Target, a LysR family transcriptional regulator from Hyphomicrobiales: MAALVQTLAVAEHLNFRHAANALGIAQSSVSARVKALEEDLGILLFERHARGVRLTEAGRHFIEQVATGIDQLDHAVRTAGMAGCASASMP

Starting nanobody (VHH): QVQLVESGGGLVQAGDSLRLSCAASGRTDSLSSAAWFRQAPGKEREFVAAIRLHAGSTYYADSVRGRFTISKDNAKNTVNLRMNSLKSEDTAIYYCAATEGVPLRGIDTADRYDYWGQGTQVTVSS

A model of the two together, with the target as the first chain:
């Protein structure tokens, strides 16, 4: 899971250089982290072709599930803020 | 290339239901998300609903939550918007949109969508 940030950026931009620019890191670092995640999962998430990068079928299923989870976390945070959920655990 | 064509708009009365369809053609297997936006006269385009095409998760604007349902039909290559309990404020041109990248934030933001249909008019009379 360590390479997830870089992988999500590539999935959003469909371009390794644009993802690297958005993250402020070297493209080679993005490529290495994505490859490491693919090896850990045992599936290819991206494929290259003449016009750039696209997600594989397995990649779309995986990345969309991750994005859904992030959306749910974002919603939980926004809802807690809107509800004024200041817990009694504050020092 | 992906082309999107909306259908199903029309004139209905408040309280009625209507079903919009968005037919996709071309390289549709590369799409990751689809959405509906709407624009009323004199207003900015606003988000209505979105779906992640492979995860199946759905997203709604607060103004339509509980009344509208977005779904997909893989066999027909369509994304549908079922609109129940229509109100006069739902009157707008409805646009279908889609994208190949996976939006992490801003699935409700028009800038995230690469492909757009020409729109279909929905008019709700009181």
């Amino acid at each position: 899971m360590a390479a997830l940030v870089q992988t999500l950026a590539v999935a959003e931009h469909l371009n390794f250089r644009h993802a690297a620019n958005a993250l402020g890191i070297a493209q080679s670092s993005v490529s290495a982290r994505v490859k490491a995640l693919e090896e850990d999962l045992g599936i290819l998430l991206f494929e290259r072709h003449a016009r750039g990068v696209r997600l594989t079928e397995a990649g779309r299923h995986f990345i969309e599930q991750v994005a859904t989870g992030i959306d749910q976390l974002d919603h939980a945070v926004r809802t807690a803020g809107m509800a004024g959920c200041a817990s009694a655990s504050m020092p | 290339q992906v082309q999107l064509v909306e259908s199903g708009g029309g004139l209905v009365q408040a309280g009625d239901s209507l079903r919009l369809s968005c037919a996709a053609s071309g390289r549709t297997d590369s799409l990751s998300s689809a959405a509906w936006f709407r624009q009323a006269p004199g207003k900015e385009r606003e988000f209505v609903a979105a779906i992640r095409l492979h995860a199946g998760s759905t997203y709604y604007a607060d103004s339509v939550r509980g009344r509208f349902t977005i779904s997909k039909d893989n066999a027909k290559n369509t994304v549908n918007l079922r609109m129940n309990s229509l109100k006069s404020e739902d009157t707008a041109i409805y646009y279908c949109a889609a994208t190949e990248g996976v939006p992490l934030r801003g699935i409700d933001t028009a800038d995230r969508y690469d492909y757009w249909g020409q729109g279909t008019q929905v008019t709700v009379s009181s």

The site is mostly helical, taking in target L8, A11 and E12 and a largely acidic stretch from R60 to D74. The binder's CDR2 lies along target E64, T68 and D71, its CDR3 reaches L8, A11, E12 and D74, and its CDR1 sits beside R54 and R60. Residues are numbered sequentially along each chain, not by an antibody scheme. Every structure and every effect on binding described here is computed, not measured.

## Step 1: positions 54 and 105

With H54->L/R105->H in the binder, predicted affinity falls from that of the starting design, which remains the running best. L54 keeps the backbone hydrogen bond to target E64 but cannot make histidine's side-chain bond. H105 gives up the salt bridge to target D74. Either loss could contribute.

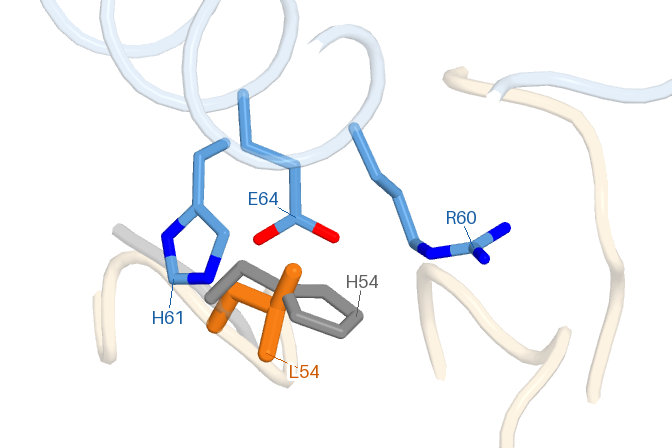
H54->L beside target R60, H61 and E64, with the old side chain in gray, the new one in orange and target residues in blue. These views use one predicted model apiece and draw its polar contacts as dashes; the text goes by what most predictions agree on, which may be fewer bonds.

## Step 2: positions 32 and 101

S32->T/G101->S scores above the starting design and becomes the running best. Both old residues only graze the target, whereas T32 rests against target R60 and S101 against E12 and L14. Slightly larger side chains seem to fill spare room, outweighing the loss of binder H54's side-chain bond to target E64.

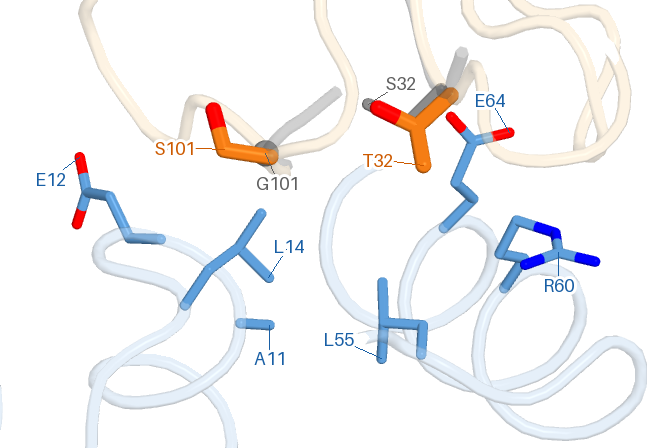
S32->T and G101->S, with target A11, E12, L14, L55, R60 and E64.

## Step 3: positions 32 and 101 again

Computed binding goes down sharply with T32->N/S101->G. The variant cannot be placed reliably, so the fate of the contacts with target R60, E12 and L14 is unknown. The starting design docks with G101, which casts more suspicion on the longer, more polar N32.

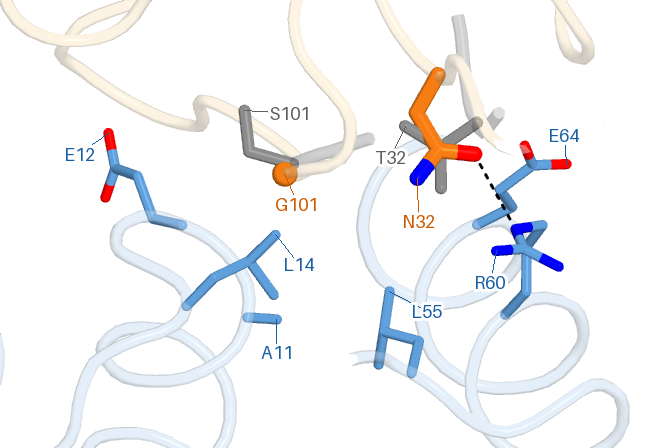
T32->N and S101->G, with target A11, E12, L14, L55, R60 and E64.

## Step 4: positions 59 and 103

Y59->S/P103->F scores far below the running best, and no dependable complex emerges. Binder Y59 lies against target D71 and hydrogen-bonds to it, a reach serine probably lacks. Binder P103 hardly meets the target, but its rigid ring may shape CDR3.

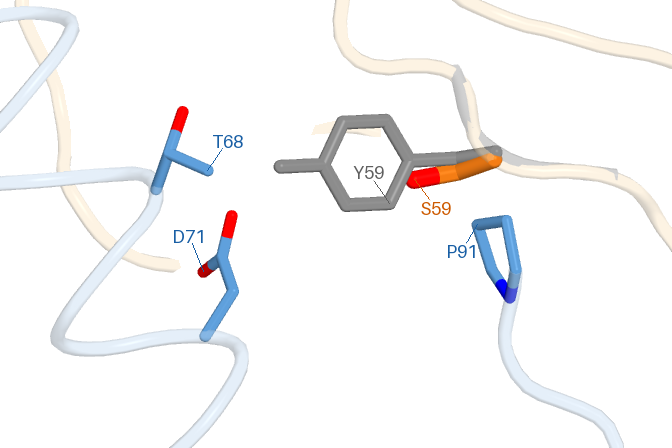
Y59->S laid onto the earlier design's pose, near target T68, D71 and P91.

## Step 5: positions 101 and 104

Predicted affinity rises with S101->A/L104->I, and both mutations are carried forward. A101 still touches target E12 and L14, so those contacts need no hydroxyl. I104 stays against target L8 while trading A67 for E12. Isoleucine's branching may fit this spot better, though either mutation could supply the gain.

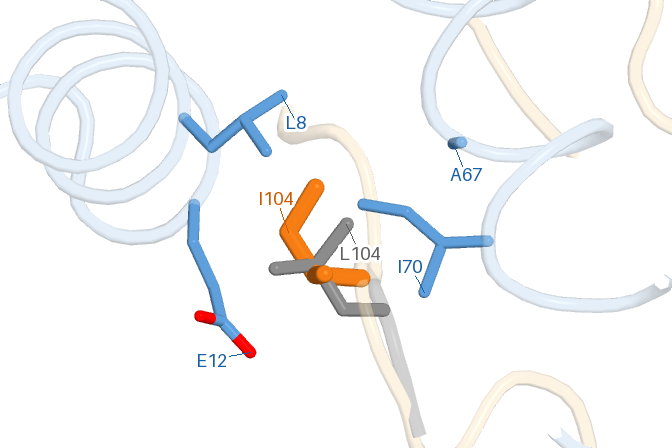
L104->I among target L8, E12, A67 and I70.

## Step 6: positions 57 and 100

S57->I/E100->I brings a steep fall in predicted affinity, with no trustworthy placement on the target. Isoleucine lacks the hydroxyl with which binder S57 bonds to target T68. Binder E100 only brushes target L14 and L55, but removing its charge may also matter.

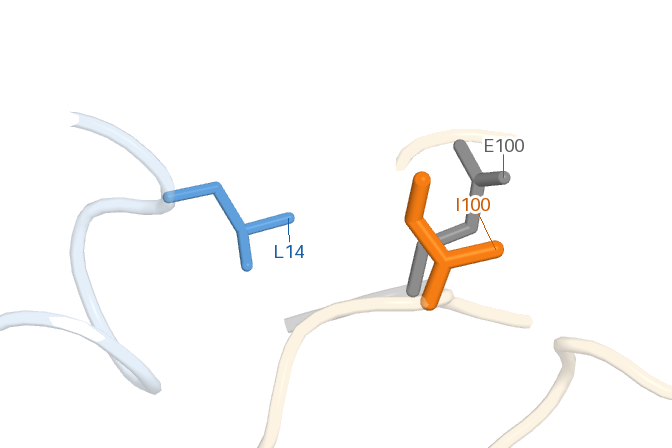
E100->I next to target L14.

## Step 7: positions 57 and 104

With S57->T/I104->A, computed binding goes down a long way. T57 preserves both the hydrogen bond and the close contact with target T68, while A104 no longer lies against target L8 and E12. The missing hydrophobic bulk at 104 is the likelier cause, and a new contact between binder V102 and target E64 does not make up for it.

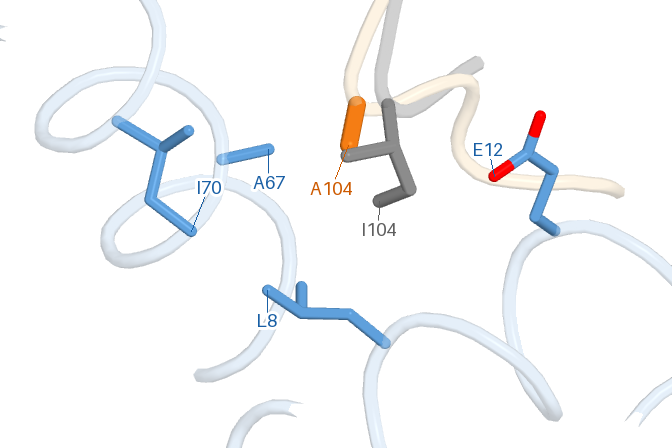
I104->A among target L8, E12, A67 and I70.

## Step 8: positions 30 and 31

S30->H/L31->F leaves predicted affinity about unchanged and is not kept. H30 gains a hydrogen bond and close contact with target R54, but binder R27 stops resting on that residue, so the effects may cancel. F31, like the leucine before it, only skims target R60.

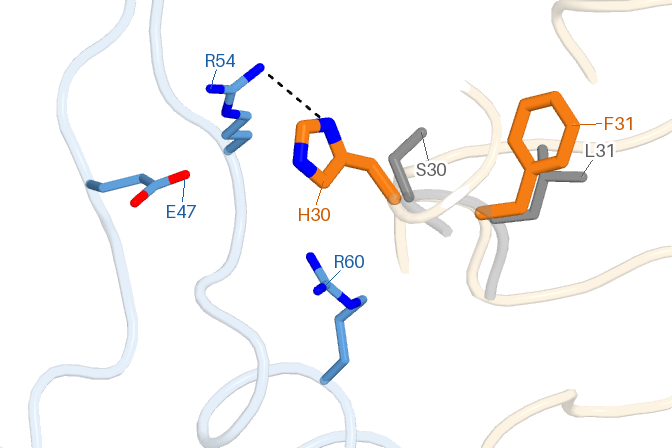
S30->H and L31->F, with target E47, R54 and R60.

## Step 9: positions 57 and 105

The variant S57->T/R105->G scores below the running best. T57 again holds on to target T68, whereas glycine loses both the salt bridge and the packing that R105 has with target D74. Together with step 1, this suggests that a long, positive side chain suits the position.

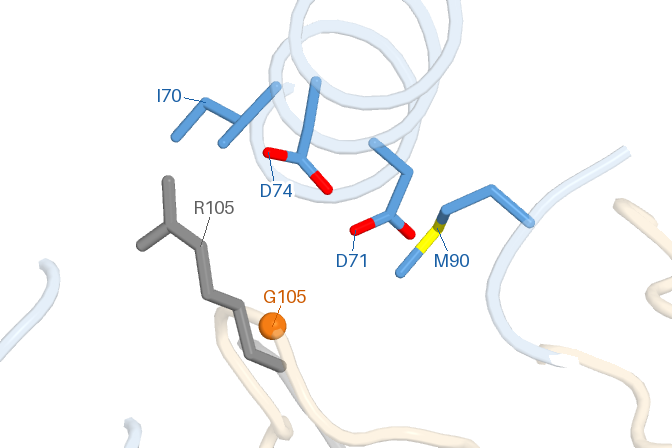
R105->G near target I70, D71, D74 and M90.

## Step 10: positions 33 and 103

Predicted affinity falls heavily with S33->Y/P103->V, and the binding arrangement becomes uncertain. The old contacts explain little, since S33 only grazes target E64 and P103 target A67. Tyrosine may be too large here, or CDR3 may depend on its proline, which is also replaced in step 4.

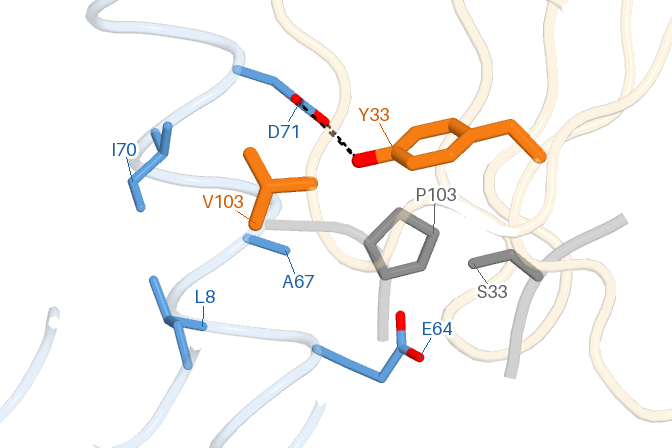
S33->Y and P103->V, with target L8, E64, A67, I70 and D71.

## Step 11: positions 33 and 57

S33->G/S57->V sends computed binding far down, leaving no reliable model of the complex. Valine is shaped like threonine, which keeps the bond to target T68, but it has no hydroxyl. That fits a need for a hydrogen-bonding group at binder position 57, although glycine at 33 may also loosen CDR1.

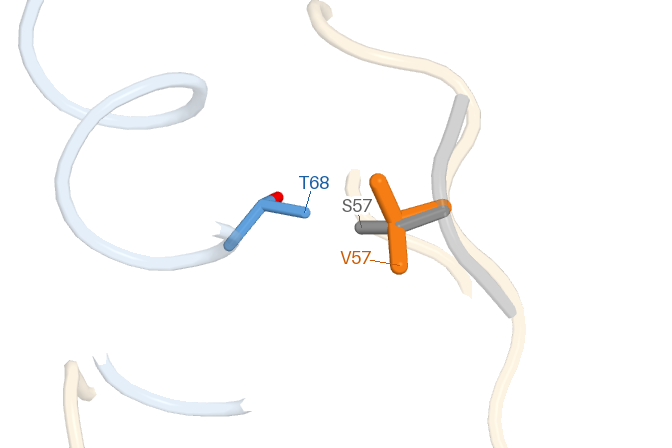
S57->V laid onto the earlier design's pose, beside target T68.

## Step 12: positions 27 and 104

For R27->T/I104->Y, predicted affinity falls. T27 removes a positive charge from beside target R54, but also loses all steady contact. Y104 keeps target L8 and shifts from E12 to I70. The ring may fit less well than isoleucine, or the lost contact at 27 may be the cost.

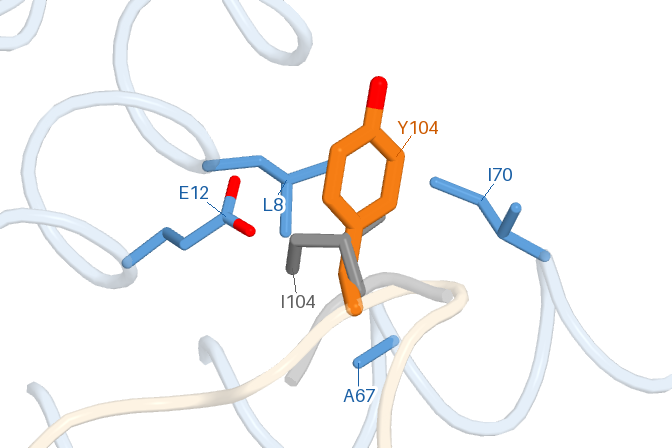
I104->Y among target L8, E12, A67 and I70.

## Step 13: positions 55 and 59

A55->L/Y59->R scores far below the running best and cannot be docked with confidence. Binder A55 sits against target E64 with a backbone hydrogen bond, so leucine may crowd it. Arginine at 59 could in principle pair with target D71, but it gives up the tyrosine ring and hydroxyl already in contact there.

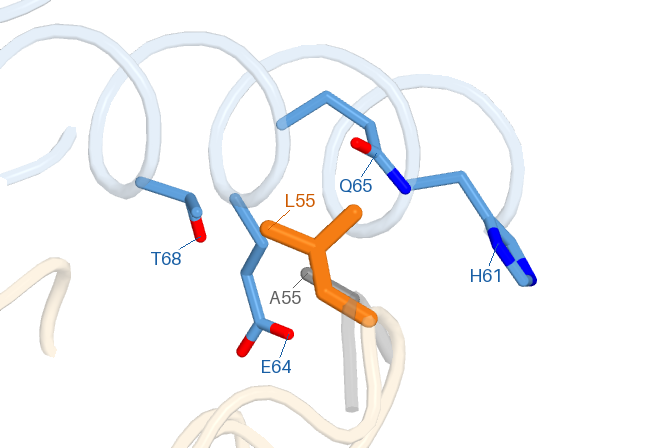
A55->L laid onto the earlier design's pose, with target H61, E64, Q65 and T68.

## Step 14: positions 54 and 108

Computed binding goes up with H54->W/D108->T, which becomes the running best. W54 retains the contacts with target R60, H61 and E64, including the backbone bond, and its broader ring also reaches target E57. Target E64 gains a hydrogen bond from binder S33 and contact with binder R52. Position 108 has no lasting contact before or after, so tryptophan is the more plausible source, though it is not tested alone.

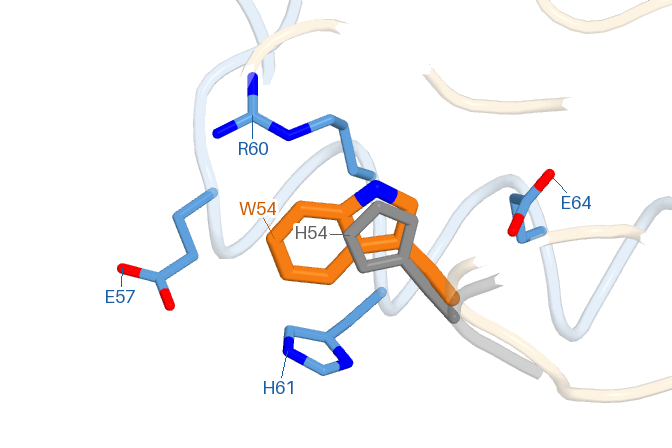
H54->W against target E57, R60, H61 and E64.

## Step 15: positions 29 and 58

D29->V/T58->R scores about level with the running best, which stays. Binder residue 29 bonds to target R60 through the backbone, and valine does so just as aspartate does. Position 58 loses only a glancing touch on target P91.

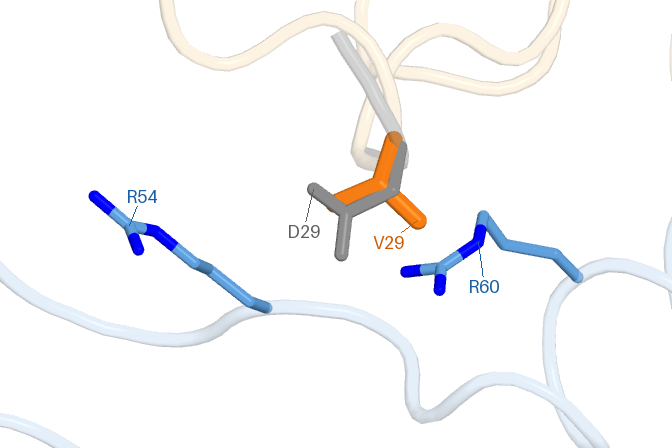
D29->V near target R54 and R60.

## Step 16: positions 58 and 104

With T58->F/I104->W, predicted affinity falls. F58 makes no consistent contact. W104 touches more of the target, adding A67 and I70 to L8 and E12, and a side-chain hydrogen bond to E12 replaces the backbone one. However, binder R105 loses its packing on target I70 and D74 and its salt bridge, so the large ring appears to gain contacts at its neighbour's expense.

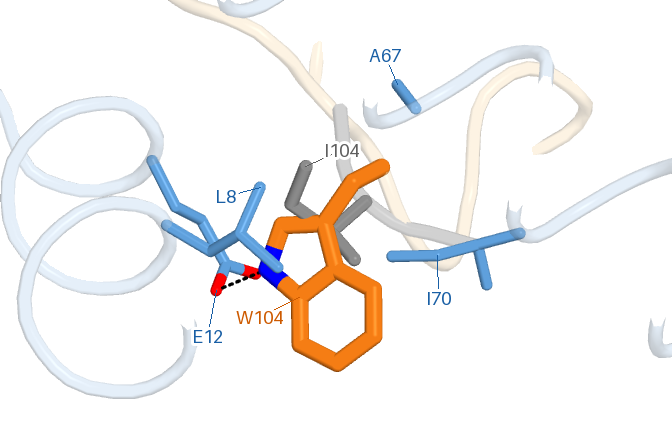
I104->W among target L8, E12, A67 and I70.

## The final design

The best design overall comes from step 14 and carries S32->T/H54->W/G101->A/L104->I/D108->T. It scores far above the start, and its interface is predicted with confidence.

Final sequence: QVQLVESGGGLVQAGDSLRLSCAASGRTDSLTSAAWFRQAPGKEREFVAAIRLWAGSTYYADSVRGRFTISKDNAKNTVNLRMNSLKSEDTAIYYCAATEAVPIRGITTADRYDYWGQGTQVTVSS

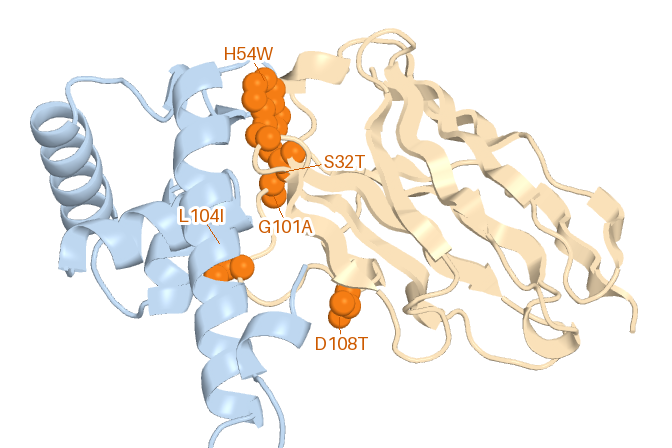
The whole final complex, with the target in pale blue, the binder in pale orange and the side chains that differ from the start as orange spheres.

## What the target wants

The mutations all come in pairs, so preferences at single positions are inferences. In CDR2, the predictions favor a broad aromatic at 54, lying across target E57, R60, H61 and E64, and a small residue at 55, with binder residues 53 to 55 making backbone bonds to E64. They also favor a small hydroxyl side chain at 57 for target T68 and tyrosine at 59 for target D71, which binder R52 meets in a salt bridge. In CDR1, compact T32 and S33 suit target R60 and E64.

In CDR3, the favored pattern is alanine at 101 against target E12 and L14, proline at 103, a medium aliphatic such as isoleucine at 104 against target L8, and arginine at 105 for target D74. Binder V102 and R112, never varied, hold target A11 and E12 respectively.

Binder positions 29, 30, 31 and 58 accept some change without predicted gain. The changes to avoid are those that accompany lower predicted affinity: removing the hydroxyl at 57, replacing S33, Y59, P103 or R105, enlarging A55, putting asparagine at 32, and making 104 either tiny or aromatic.